Side chain choices for a minibinder against an anti-sigma factor antagonist

The surface in question belongs to an anti-sigma factor antagonist from Gammaproteobacteria. It is a mostly helical face with a few adjoining loops, carrying a mix of nonpolar, polar and charged side chains. The binder is a helical miniprotein of 63 residues.

Target sequence: MSVSQNVSFDGKRVQINISGRFDYKVSKDFRDAYRHIPGREGIAYHVDLKEVDFMDSSALGMLLLLREHAKCRGGDVVIEHPSETIDKILKVANFEQLFEIDYSTAGRTGTTI

Starting binder: SIPALQKEMMGVLKKVFAVFRKGLDSPEGEKDEPKVDQQIKAEPDVLAKEFMVIFKKMEKLMN

Every structure and every effect on binding here is a computer model's judgment of the interface, with nothing measured. Each mutant is built on and compared with the parent sequence, meaning the best design up to that point.

The first mutant is Q6N, in the binder's first helix. The model cannot place the starting binder reliably, so Q6 has no known partners. By the model's reckoning, Q6N is a weaker binder than the parent sequence. The amide now sits one carbon closer to the backbone, but placement is still uncertain and no contact explains the loss.

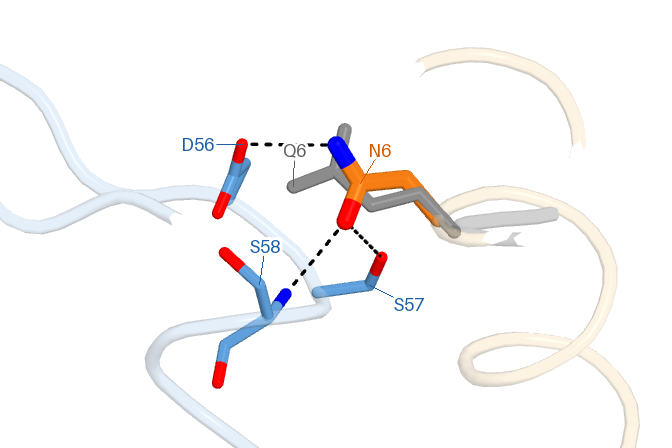
Q6N near target D56, S57 and S58, with the old side chain in gray, the new one in orange and target residues in blue. Only one of the repeated predictions is pictured each time, with dashes for its possible hydrogen bonds; a bond that most other predictions lack is treated as absent in the text.

I40M replaces a branched side chain in the third helix, also without assignable contacts. Its predicted affinity, set against the parent sequence, comes out about even. The more flexible methionine does not settle the binder into place, and I40 stays.

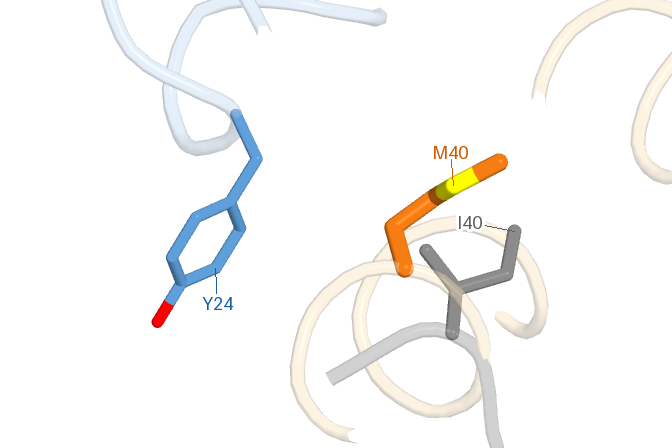
I40M with target Y24.

F20Y+I40Y+A48H puts polar rings at one position in the first helix and two in the third, where the original contacts are unknown. Computed affinity following these swaps turns out lower. Without a dependable complex, the cause remains open.

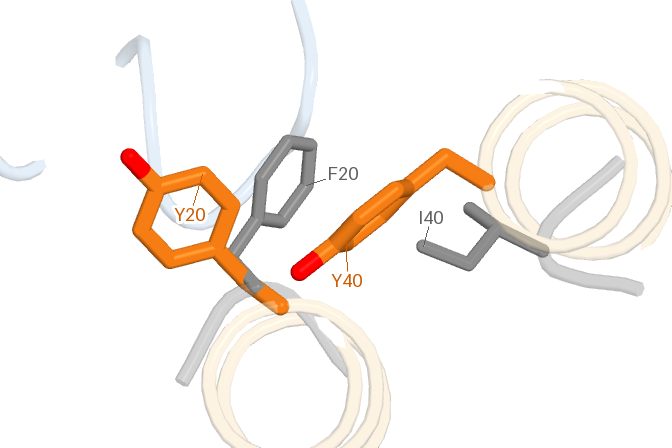
F20Y and I40Y, with no target residue near enough to draw.

Q6L trades the first helix's glutamine, whose partners are still undefined, for a hydrocarbon side chain. The model rates this mutant a weaker binder than the parent sequence. Again there is no trustworthy geometry to interpret.

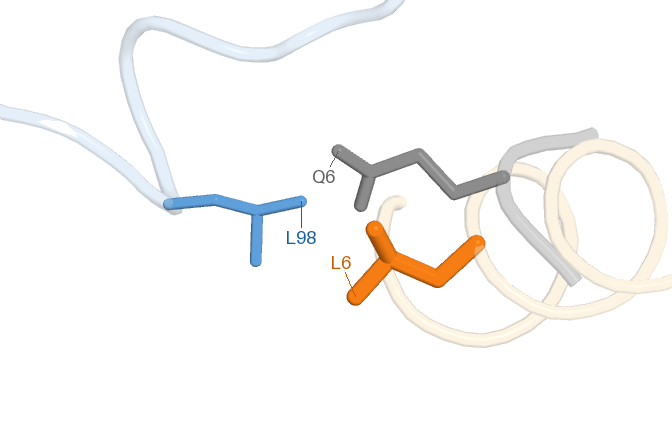
Q6L with target L98.

L47Q+F51N turns two hydrophobic residues of the third helix, neither with established contacts, into amides. Against the parent sequence, predicted affinity comes out behind. Losing nonpolar surface could hurt either the fold or the interface, but the docking is too uncertain to say.

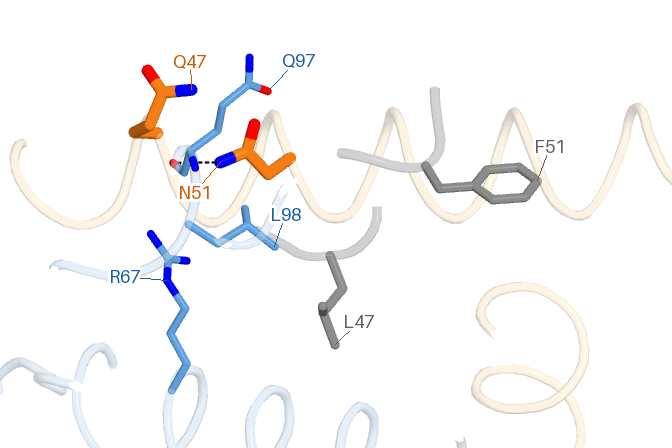
L47Q and F51N with target R67, Q97 and L98.

Q6S+F20L shrinks two side chains in the first helix of the still unplaced binder. Modelled affinity turns out lower. This mutant has no reliable position on the target either, so the starting design remains the parent sequence.

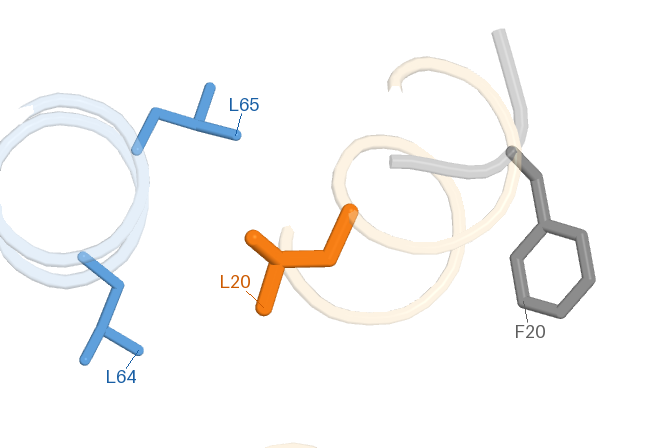
F20L with target L64 and L65.

F17M exchanges a rigid ring in the first helix, with no assignable partners, for a flexible thioether chain. By the model's reckoning, it is a far stronger binder than the parent sequence. The binder now docks convincingly, with M17 against target G61, L64 and L65. Glycine leaves a shallow hollow beside those leucines, and methionine plausibly bends into a space that phenylalanine fits poorly. F17M is carried forward.

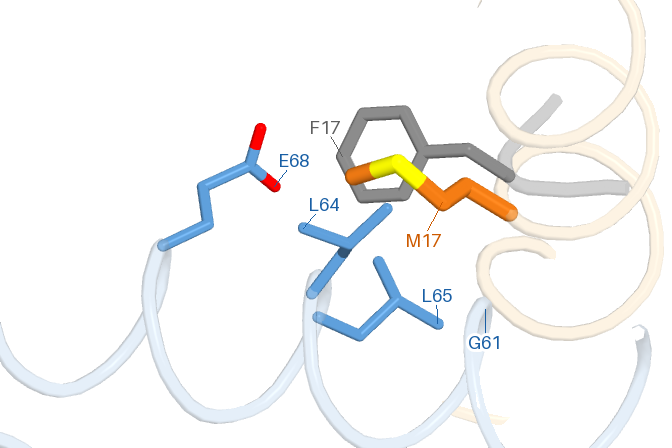
F17M with target G61, L64, L65 and E68.

S26R+A48L changes a loop serine with no lasting target contact and a third-helix alanine that grazes target S57. Its computed affinity comes out behind that of the parent sequence. R26 finds no regular partner, while L48 lies against target D56. Crowding a carboxylate with hydrocarbon may be costly, although the arginine could also be responsible.

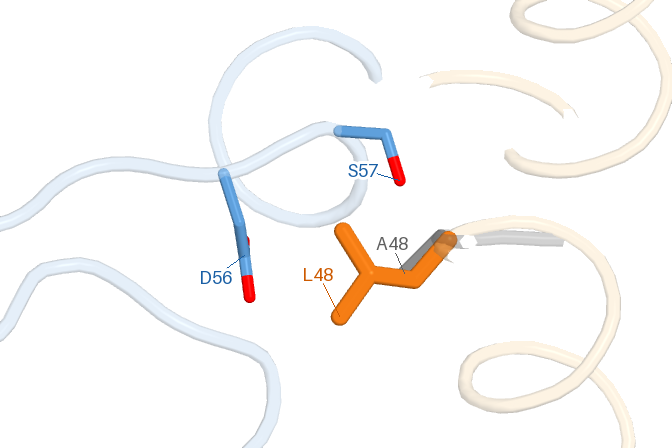
A48L with target D56 and S57.

Q6S on its own shortens a glutamine that now rests against target N94. Predicted affinity turns out far lower, and the model can no longer place the binder with confidence. Since asparagine and leucine also fare worse in the starting background, the position seems to need both glutamine's reach and its polar tip.

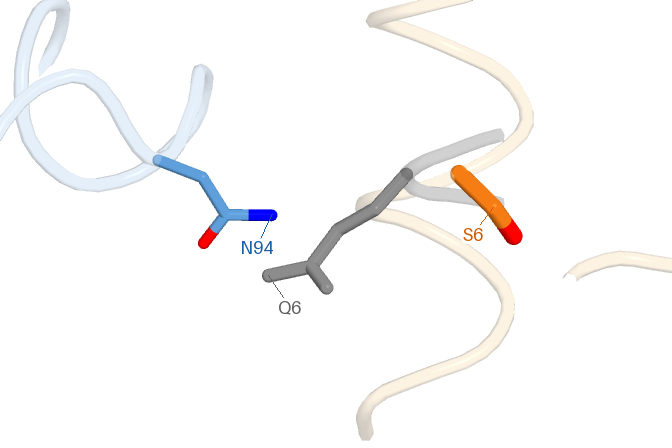
Q6S with target N94.

G29F+M58I alters a second-helix glycine with no consistent contact and a third-helix methionine that sits on target V92. The model judges this mutant a stronger binder than the parent sequence. F29 only brushes target R35, and I58 keeps the contact with V92. Elsewhere, binder Q6 gains a hydrogen bond to the backbone of target V92, binder M10 meets target L64, and the backbone of binder L24 hydrogen bonds to target R31, while binder V16 leaves target S57. The benefit may come from a small reseating of the whole binder, and neither swap can claim it alone. Both are kept.

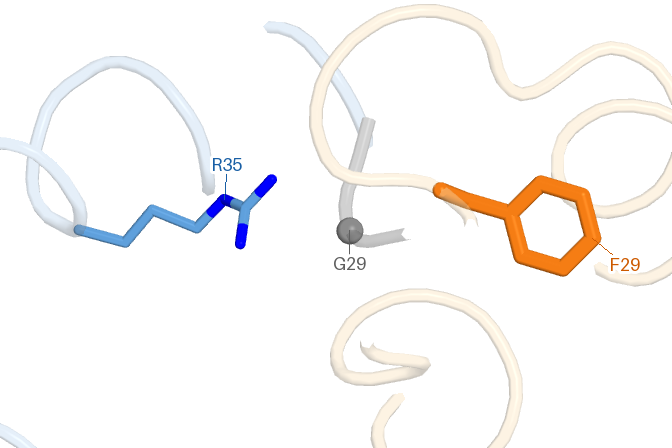
G29F with target R35.

D37M+K41L+A48E lies entirely in the third helix, where D37 has no stable partner, K41 leans on target Y24 and A48 skims target S57. Set against the parent sequence, its predicted affinity comes out ahead. M37 lightly touches target S27, L41 stays on Y24, and E48 hydrogen bonds to both the side chain and backbone of S57, which binder V16 also touches again. Those bonds may outweigh the repulsion between E48 and nearby target D56, and leucine at 48 could not form them. The swaps are not separated here, and all three enter the parent sequence.

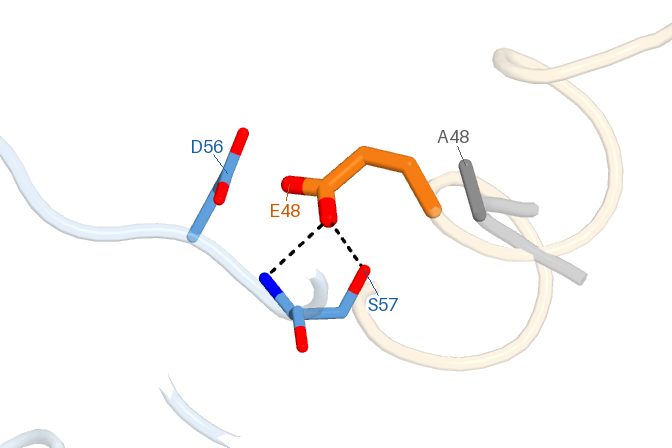
A48E with target D56 and S57.

F20L+E33Y+F51E changes three contacting residues. F20 lies among target Y24, S27, S58 and M62, E33 in the third helix meets target K28, and F51 covers target S57 and L60. Computed affinity turns out far lower. L20 now touches target S58, G61 and L65, Y33 keeps K28 and bonds to the backbone of target K25, and E51 bonds to S57 but loses L60. Binder Q6 adds a bond to the backbone of target K91, while binder M62 comes off target V92. The extra hydrogen bonds apparently cannot repay the lost aromatic packing and a charge placed beside nonpolar surface.

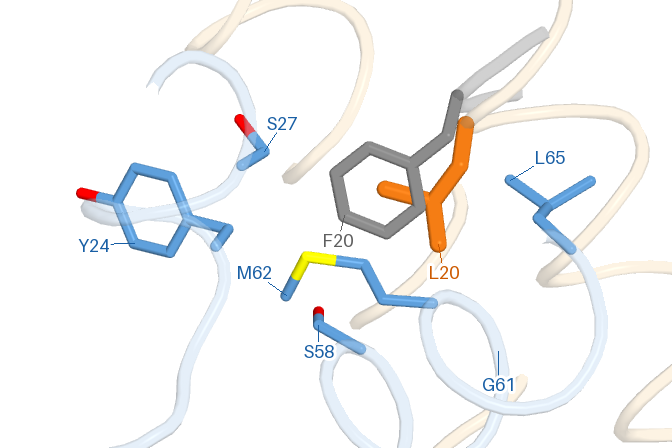
F20L with target Y24, S27, S58, G61, M62 and L65.

L41K puts lysine back where leucine rests on target Y24. By the model's reckoning, it binds about as well as the parent sequence, which keeps L41. Lysine also lies on Y24, while binder R21 picks up target L65 and binder F20 loses target M62. Lysine's hydrocarbon stem probably serves the ring as well as leucine does, suggesting that the earlier three-swap gain owes more to D37M, A48E or both.

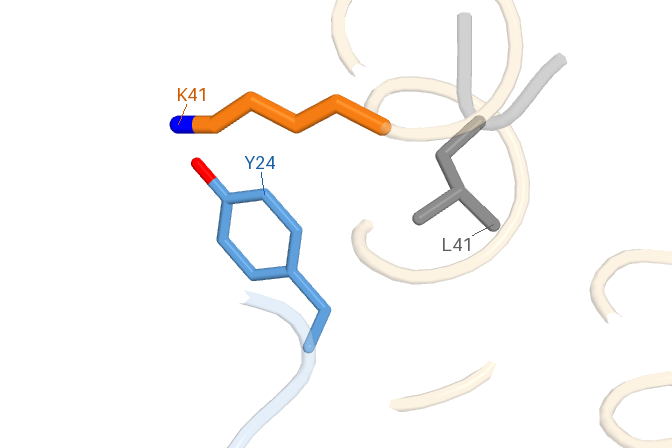
L41K with target Y24.

E48N+F51A+F55A trims the third helix, where E48 bonds to target S57, F51 covers target S57 and L60, and F55 presses on target I89 and V92. Its modelled affinity comes out behind that of the parent sequence. N48 preserves the hydrogen bonds and touches target D56 without charge repulsion, but A51 and A55 scarcely reach S57 and V92, respectively. Binder M9 loses V92 and binder E59 loses its salt bridge to target K88, though binder Q6 gains a bond to the backbone of target K91. Removing the two rings is the likeliest cause.

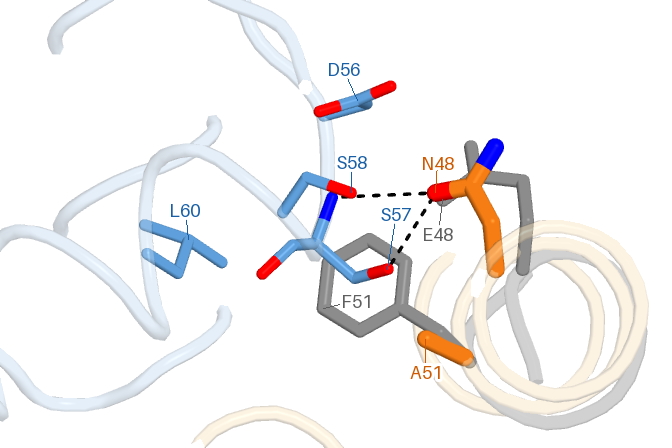
E48N and F51A with target D56, S57, S58 and L60.

M9S+L24Y+F51D involves both long helices. In the first, M9 contacts target V92 and A93, and L24 lies against target R31 and bonds to it through the backbone. In the third, F51 sits on target S57 and L60. Predicted affinity turns out far lower, and no dependable docking remains. Putting small polar groups in place of two hydrophobic contacts probably undermines the interface, though the tyrosine's share is unknown.

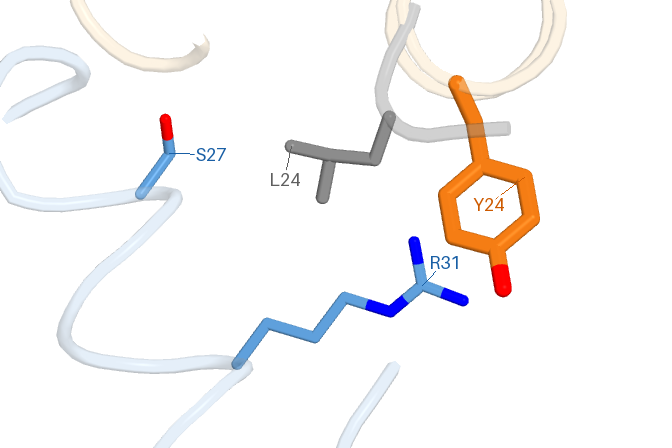
L24Y with target S27 and R31.

P44L replaces a third-helix proline that makes no persistent target contact. The model finds this mutant a far stronger binder than the parent sequence. L44 settles against target Y24, binder M37 joins it there, and binder F20 reaches target L65. Leucine likely completes a nonpolar cluster around the tyrosine, and it may also steady the helix by supplying the backbone NH that proline lacks. The swap is kept.

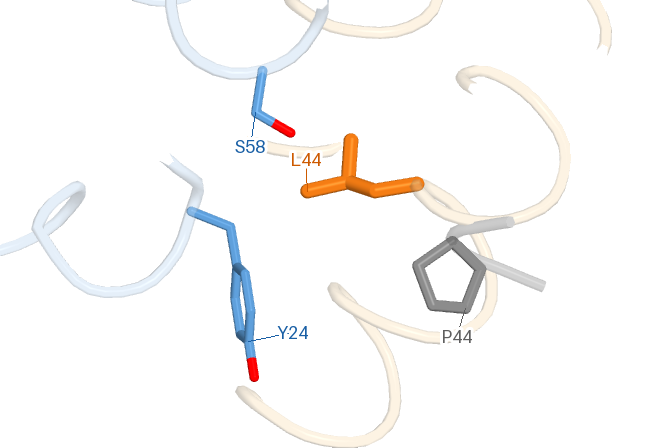
P44L with target Y24 and S58.

The best design overall is therefore F17M+G29F+D37M+K41L+P44L+A48E+M58I, which docks confidently and is predicted to bind far better than the start.

Final binder: SIPALQKEMMGVLKKVMAVFRKGLDSPEFEKDEPKVMQQILAELDVLEKEFMVIFKKIEKLMN

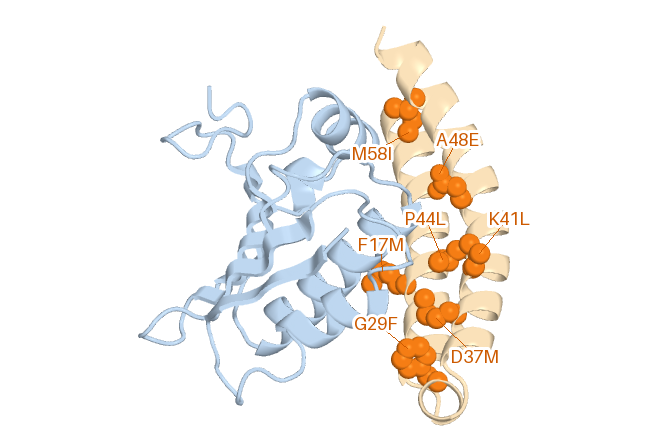
The whole final complex, with the target in pale blue, the binder in pale orange and side chains that differ from the start as orange spheres.

What the predictions favor against this target is well-fitted hydrophobic coverage. The clearest single-swap gains come from a flexible methionine at binder position 17, over target G61, L64 and L65, and a leucine at 44 against target Y24. Binder M37 and either leucine or lysine at 41 share that tyrosine. Large rings appear useful at binder positions 20, 51 and 55, although they are only ever changed alongside other residues. Binder M10 and L13 add packing around target L64, and binder M9, I58 and M62 gather around target V92.

Around that core, the predictions favor polar side chains that reach a partner: glutamine at 6 for target N94 and the V92 backbone, and probably a hydrogen bond acceptor at 48 for target S57. The final model also has salt bridges from binder R21, D25 and E59 to target E68, R31 and K88, respectively, none tested directly. The choices to avoid on this evidence are phenylalanine at 17, proline at 44, a shorter or nonpolar residue at 6 and, less certainly, small or polar replacements for the aromatic contacts, even when they bring extra hydrogen bonds.